# Minibinder mutations against mannose-6-phosphate isomerase

The target is mannose-6-phosphate isomerase: MTHPINIDEKFSKFSEHWRPKIVAQLNGQDFKLAKIKGEYPFHAHQGEDEMFFCWKGEFILDFEAGESVPVKAGECIVVPKGIRHRPRADEECHIFLIEPQGVKNNGDAVVDAVYDAPMGEWV

The starting binder is: SREAEIRRLRKMIGYAQEDIAQAEAKMAGSPGGRPSKSDRQYYAFLIDMLNDLERRLAAALAQ

Structure prediction before any mutation:
């Protein structure tokens, strides 16, 4: 029998920023939690689209073309593959990430370390 | 402005340095002084992030 996952309980179990933790997998996708604070440089995921959900707080998603999109608690946004973007948060923000599982298929996949735990960490 | 960007970059560098210090402390506490592969990869990611921020700061200061 499957059981519910309490998201706030899972967030209470780690403190690292920019180190996503897998809490569930479905249909070939990882459902990950991440804490973010500060700013990472512009980056693109060449092989996958990525969905960001803001759970608590807020962050800003900068696009290299110049647009900056604030994302508040209760909102989500999809970044298509190949689109250079930069998440930033002035204060700690809790987010979900939805993206394909980080298993290498034939050595051609590039997994963006910013939003993937090294080697797919669970919490 | 350029000055505002420099202040912002210094703040972001400070956040990265705090995360690096926490990661170093965690690794130093690893059993037998041998941090996990995951902890080492995370540390390497944080260092790469800091280096990028520092390159951007240096460029802003050189203008």
């Amino acid at each position: 029998m499957t059981h519910p996952i309490n998201i706030d309980e899972k967030f209470s179990k780690f403190s690292e920023h920019w180190r996503p933790k897998i809490v569930a997998q479905l249909n070939g996708q990882d459902f990950k939690l991440a804490k973010i604070k500060g700013e990472y440089p512009f980056h693109a995921h060449q092989g996958e689209d990525e969905m960001f959900f803001c759970w608590k707080g807020e962050f800003i998603l900068d696009f290299e073309a110049g647009e900056s999109v604030p994302v508040k608690a209760g909102e989500c946004i999809v970044v298509p593959k190949g689109i250079r973007h930069r998440p930033r948060a002035d204060e700690e923000c809790h987010i979900f990430l939805i993206e394909p599982q980080g298993v290498k298929n034939n050595g051609d996949a590039v997994v963006d370390a910013v939003y993937d735990a090294p080697m797919g960490e669970w919490v | 402005s350029r000055e505002a960007e420099i202040r912002r970059l210094r703040k972001m560098i400070g956040y990265a340095q705090e995360d690096i210090a926490q990661a170093e402390a965690k690794m130093a506490g690893s059993p037998g002084g041998r941090p996990s592969k995951s902890d080492r990869q995370y540390y390497a990611f944080l260092i790469d992030m800091l280096n990028d921020l520092e390159r951007r700061l240096a460029a802003a200061l050189a203008q």

All structures and binding outcomes here are computed predictions, not measurements.

## Candidate 1: F45M

Q: Is F45M predicted to damage binding to the target?

A: It is; predicted binding suffers badly. Phe45, on binder helix 2, rests against the target's Trp18, Tyr40 and Val114. With methionine there, the binder cannot be placed reliably. The flexible chain may fill this patch poorly in the starting sequence, but no dependable contacts confirm that. The start remains the working design.

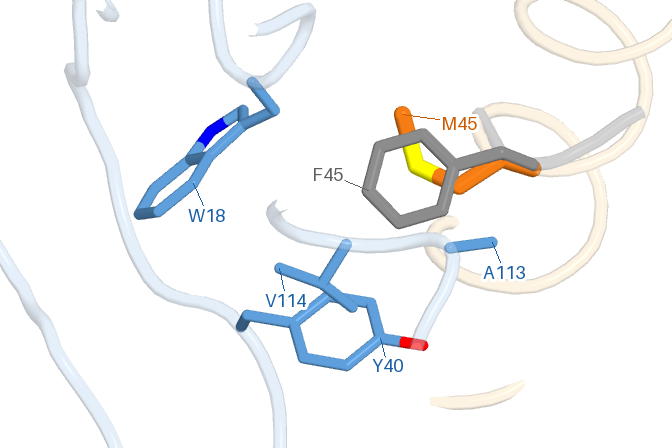
F45M laid onto the earlier pose, with the old side chain gray, the new one orange, and target Trp18, Tyr40 and Val114 blue. Only one of the repeated predictions is pictured each time, with dashes for its possible hydrogen bonds; the text counts only contacts that most of the models share.

## Candidate 2: Y42E/R56F

Q: Does Y42E/R56F render the binder less effective in the prediction?

A: Yes, it is predicted to be far less effective. Binder Tyr42 lies against target Glu16 and Arg19 and hydrogen-bonds to the His17 backbone, while binder Arg56 forms a salt bridge with target Glu39. The variant has no trustworthy bound arrangement. Trading a ring for a negative charge near Glu16 is plausibly costly, though neither mutation is tested alone. Both are dropped.

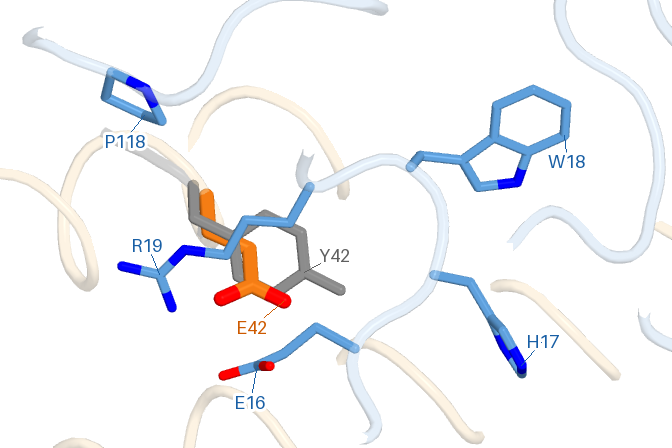
Y42E laid onto the earlier pose, with target Glu16, His17, Trp18 and Arg19.

## Candidate 3: D19N

Q: Is the D19N variant expected to bind less well than the working design?

A: No, it is expected to bind better. On binder helix 1, Asp19 touches and hydrogen-bonds to target His17. Asparagine keeps the hydrogen bond, while binder Asp52 loses its packing against target Pro41. A neutral amide may cost less to withdraw from water than a carboxylate. D19N joins the working design.

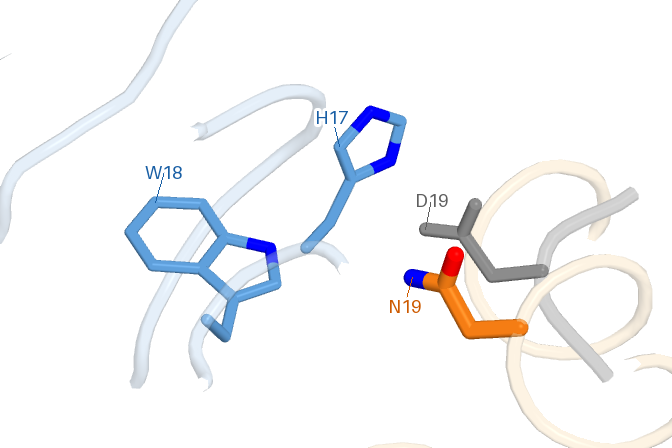
D19N with target His17 and Trp18.

## Candidate 4: D48M/A60V

Q: Would the D48M/A60V variant bind more weakly than the working design, or more strongly?

A: More strongly, the prediction suggests. On binder helix 2, Asp48 only grazes target Val111, Asp112 and Tyr115, whereas Met48 settles against Pro41, Val114 and Tyr115. Binder position 60 makes no lasting target contact either way. The new nonpolar packing is a plausible explanation, but the gain belongs to the pair, and both are carried forward.

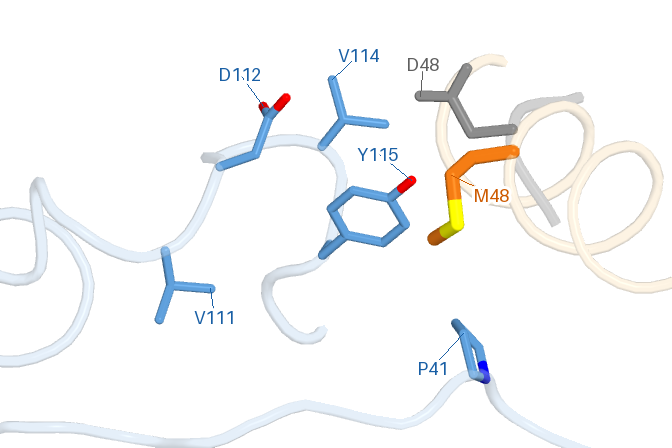
D48M with target Pro41, Val111, Asp112, Val114 and Tyr115.

## Candidate 5: F45Y

Q: Can the F45Y variant out-bind the working design?

A: No, the prediction is a tie. Binder Phe45 now leans on target Tyr40. Tyrosine instead contacts target Tyr115 and hydrogen-bonds to its backbone, apparently an even exchange. Phe45 stays.

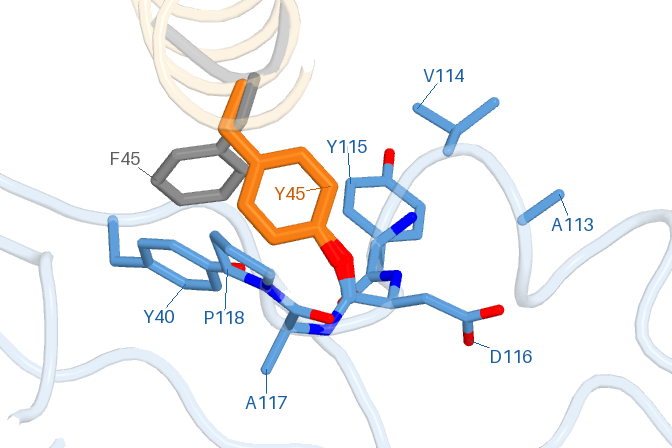
F45Y with target Tyr40, Val114 and Tyr115.

## Candidate 6: Q22D

Q: Does Q22D damage modelled binding?

A: It doesn't; modelled binding is stable. Gln22, on binder helix 1, hydrogen-bonds to target Ser15, while the shorter aspartate finds no consistent partner. That bond seems worth little, perhaps because water can replace it. Gln22 is retained.

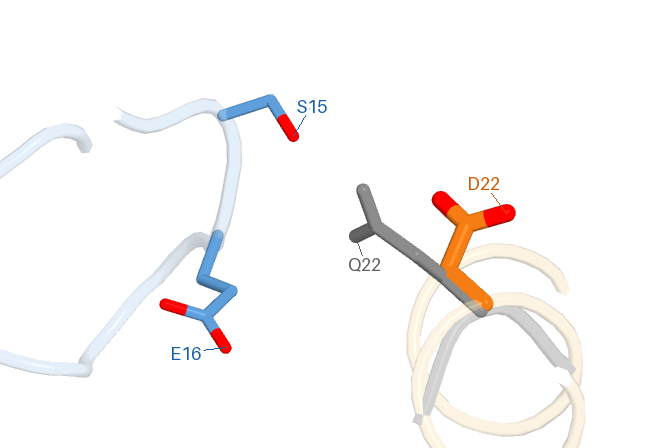
Q22D with target Ser15 and Glu16.

## Candidate 7: Q41M/Y42I

Q: Does Q41M/Y42I make the binder less effective?

A: Yes, predicted binding is much weaker. On binder helix 2, Gln41 has no regular partner, while Met41 reaches target Asp116, Ala117 and Pro118. Binder Ile42 still meets target Arg19 but gives up the tyrosine's Glu16 packing and His17 backbone bond. Binder Ser38 also loses its backbone bond to Arg19.

Gains elsewhere, including a salt bridge from binder Glu18 to target Lys37, do not compensate. Losing the tyrosine is the suspected cause, though it is not isolated. Neither mutation is kept.

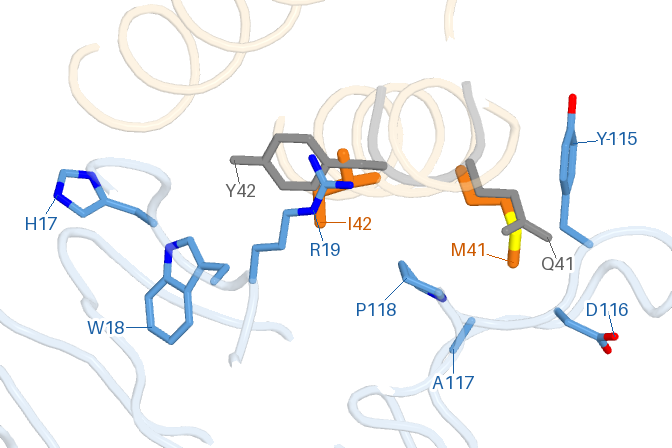
Q41M/Y42I with target His17, Arg19, Asp116, Ala117 and Pro118.

## Candidate 8: D52W

Q: Does the D52W variant bind less well than the working design?

A: Yes, less well by prediction. Asp52, on binder helix 2, merely brushes target Pro41. Tryptophan packs against that proline, and a like-charge pairing between binder Arg8 and target Arg88 disappears. Both changes look helpful, so the contacts do not explain the decline. Asp52 stays.

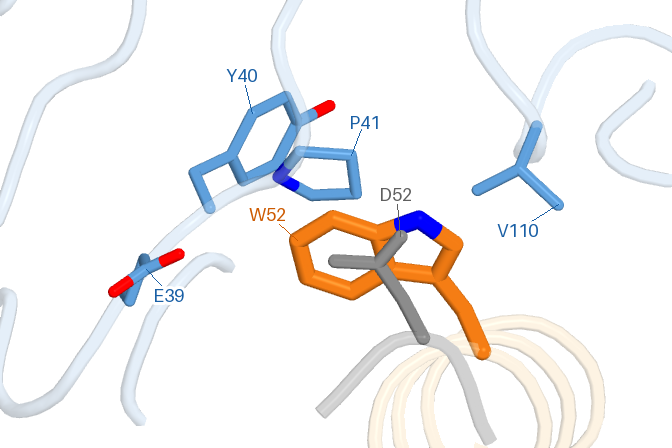
D52W with target Glu39, Tyr40 and Pro41.

## Candidate 9: F45M/R56N

Q: Would F45M/R56N give weaker binding than the working design, or stronger?

A: Stronger, as computed. Binder Phe45 contacts target Tyr40, whereas Met45 engages both Trp18 and Tyr40. Binder Arg56 pairs with target Glu39 but sits near the positive Arg86. Asn56 hardly reaches either, shedding attraction and repulsion together, and binder Leu53 now lies against Glu39.

F45M alone fares very poorly in the starting sequence, so its effect seems to depend on R56N, the mutations already adopted, or both. The pair enters the working design.

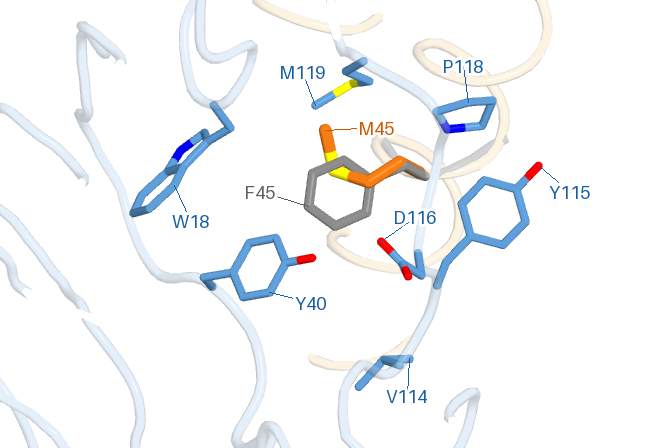
F45M with target Trp18, Tyr40, Tyr115 and Pro118.

## Candidate 10: Y15Q

Q: Can the Y15Q variant out-bind the working design?

A: No, it is predicted to fall short. Tyr15, on binder helix 1, covers target Lys37 and Gly38 and hydrogen-bonds to the Asp90 backbone. Glutamine keeps those packing partners but bonds to the Gly38 backbone instead, and binder Met45 loses its packing with target Tyr40. The ring's breadth and reach probably suit this loop surface better. Tyr15 is retained.

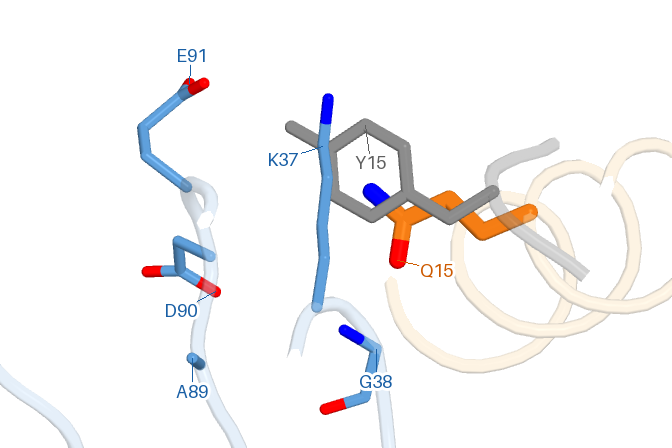
Y15Q with target Lys37, Gly38 and Asp90.

## Candidate 11: Q41I

Q: Is Q41I expected to harm binding?

A: It isn't; expected binding holds steady. Binder Gln41 now rests on target Pro118, and isoleucine adds Ala117. The extra nonpolar contact may be too peripheral to matter. The working design is unchanged.

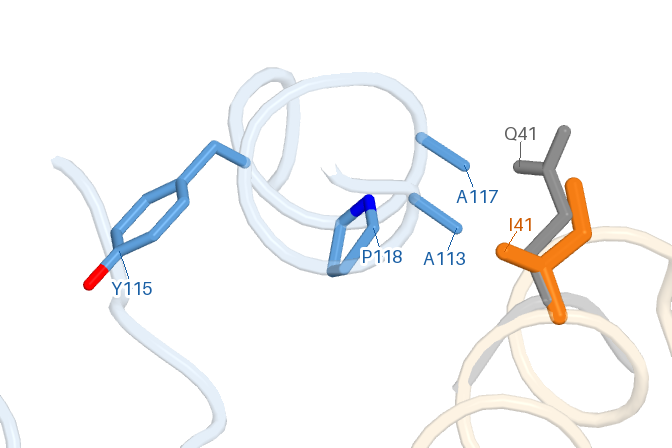
Q41I with target Ala117 and Pro118.

## Candidate 12: Y42P/A44V

Q: Does Y42P/A44V render the binder less effective?

A: Yes, far less effective in the prediction. Binder Tyr42 spans target Glu16, Arg19 and Met119 and bonds to the His17 backbone; proline keeps only Arg19. Binder Ala44 touches target Tyr115, a contact valine does not sustain. Binder Ser38 also loses hydrogen bonds to target Arg19 and Glu121, and binder Met45 loses target Trp18.

Proline lacks a backbone NH and may distort helix 2, which would fit such widespread losses, though valine could contribute. Both mutations are discarded.

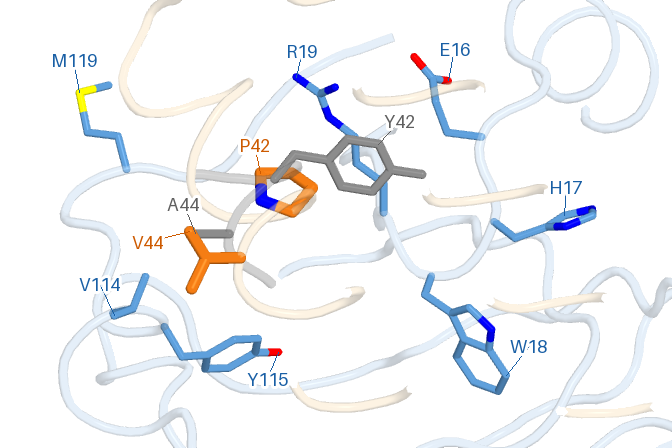
Y42P/A44V with target Glu16, His17, Arg19, Tyr115 and Met119.

## Candidate 13: Q22N

Q: Does the Q22N variant bind less well than the working design?

A: No, it is predicted to bind about as well. Asparagine loses binder Gln22's bond to target Ser15, and binder Asn19 stops packing against target His17. As with Q22D, the Ser15 bond appears dispensable. Gln22 stays.

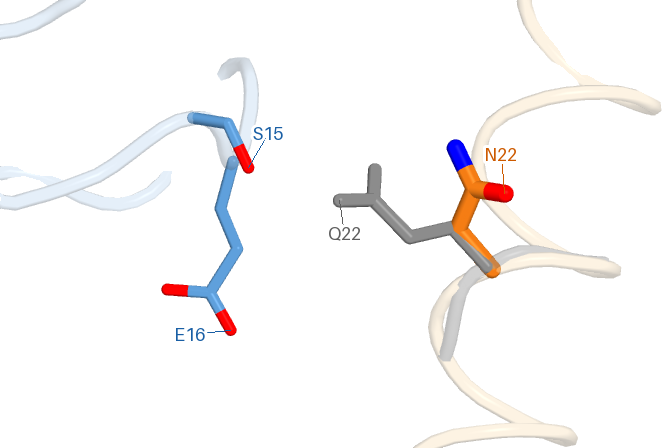
Q22N with target Ser15 and Glu16.

## Candidate 14: M12I/M45Q

Q: Would the M12I/M45Q variant bind more weakly or more strongly?

A: Probably neither; computed binding is roughly equal. On binder helix 1, Ile12 covers target Gly38 and Glu39 as methionine does. Binder Gln45 keeps target Tyr40 and trades packing against Trp18 for hydrogen bonds to that residue's backbone and to target Asn105.

Meanwhile, binder Tyr15 loses its hold on target Gly38 and Asp90, and binder Asn19 loses its bond to target His17. Gains and losses may cancel. Neither mutation is adopted.

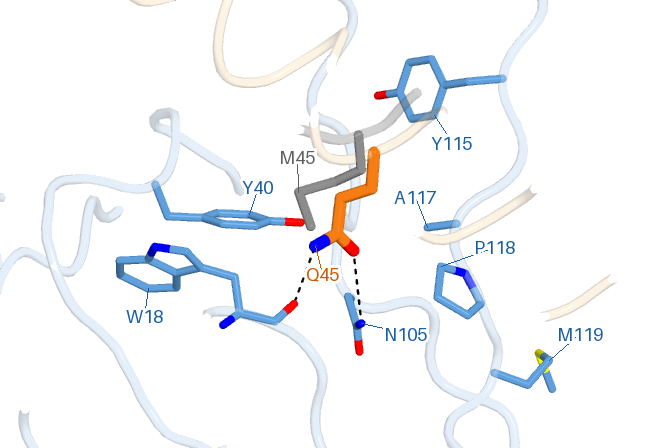
M45Q with target Trp18, Tyr40 and Asn105.

## Candidate 15: S38R/M45I

Q: Can the S38R/M45I variant out-bind the working design?

A: No, modelled binding ties. Ser38, on binder helix 2, hydrogen-bonds to target Arg19 and Glu121. Arginine instead lies along Glu121 and bonds to the target's Met119 backbone. Binder Ile45 only skims target Tyr40, Ala117 and Pro118, giving up methionine's packing with Trp18 and Tyr40. Arginine may offset that loss, or both changes may matter little. The working design stands.

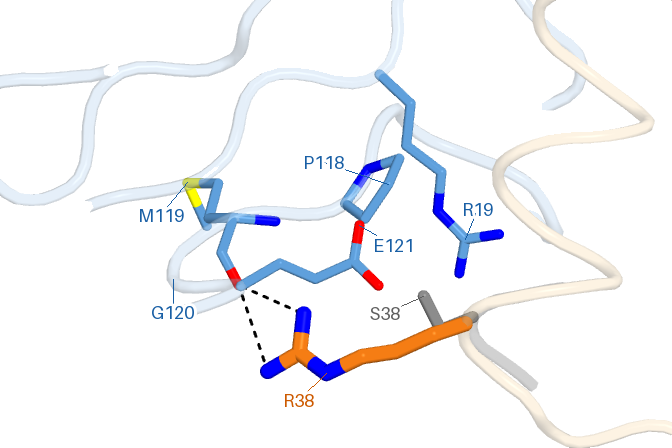
S38R with target Arg19, Met119 and Glu121.

## Candidate 16: Q41F/D52N

Q: Does Q41F/D52N damage predicted binding?

A: It doesn't; predicted binding is about the same. Binder Phe41 extends glutamine's contact with target Pro118 to Val111, Asp116 and Ala117. Binder residue 52 now rests on target Pro41 as either aspartate or asparagine. Binder Ser38 and Arg40 gain packing with target Pro118 and Tyr115, respectively. The contacts do not explain why this broader coverage brings no gain. Neither mutation is kept.

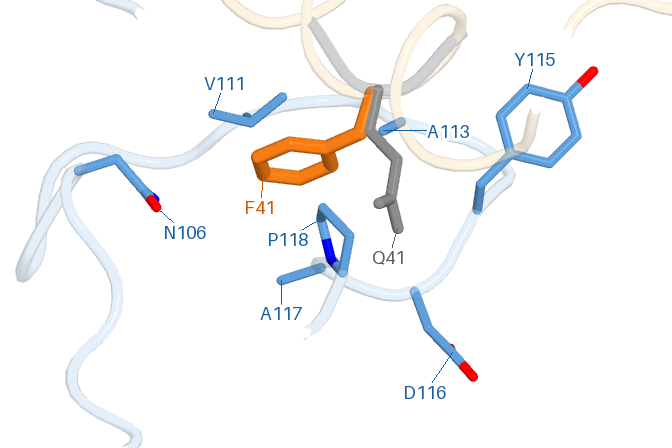
Q41F with target Val111, Asp116, Ala117 and Pro118.

## The design carrying D19N/F45M/D48M/R56N/A60V

The best design overall, predicted to bind far better than the start and with a confidently modelled interface, is: SREAEIRRLRKMIGYAQENIAQAEAKMAGSPGGRPSKSDRQYYAMLIMMLNDLERNLAAVLAQ

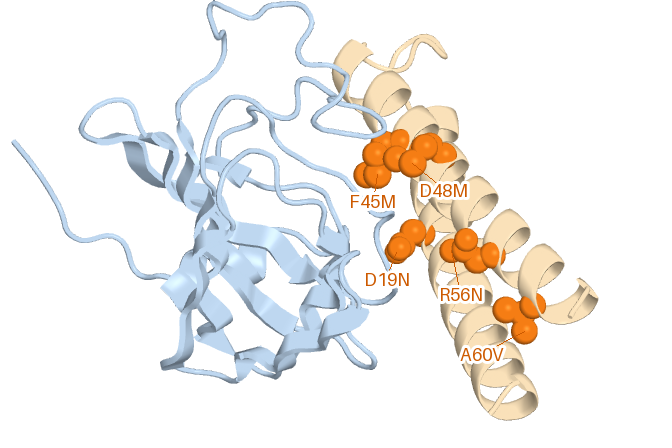
The whole final complex, with the target pale blue, the binder pale orange, and side chains that differ from the start as orange spheres.

## What this target wants from a binder

The predictions favor tyrosine at binder positions 15 and 42, where it combines broad packing with a hydrogen bond to a target loop backbone, at Asp90 and His17 respectively. Replacing Tyr15 with glutamine weakens predicted binding. Every candidate lacking Tyr42 fares far worse, although each carries a second mutation.

They also favor a neutral amide at binder position 19, beside target His17. With support only from paired mutations, they favor binder Met48 against target Pro41, and binder Met45 against target Trp18 and Tyr40 alongside a neutral Asn56. Position 45 accepts several side chains, but its preferences appear to depend on the surrounding sequence.

In the modelled complex, binder Met12 and Met49 add packing, and binder Arg8, Lys26 and Asp39 form salt bridges with target Glu39, Glu16 and Arg19, though none is tested alone. Binder positions 22 and 41 tolerate change without evident benefit. The predictions argue against tryptophan at position 52, against giving up either key tyrosine, and against assuming that more contacts mean tighter binding.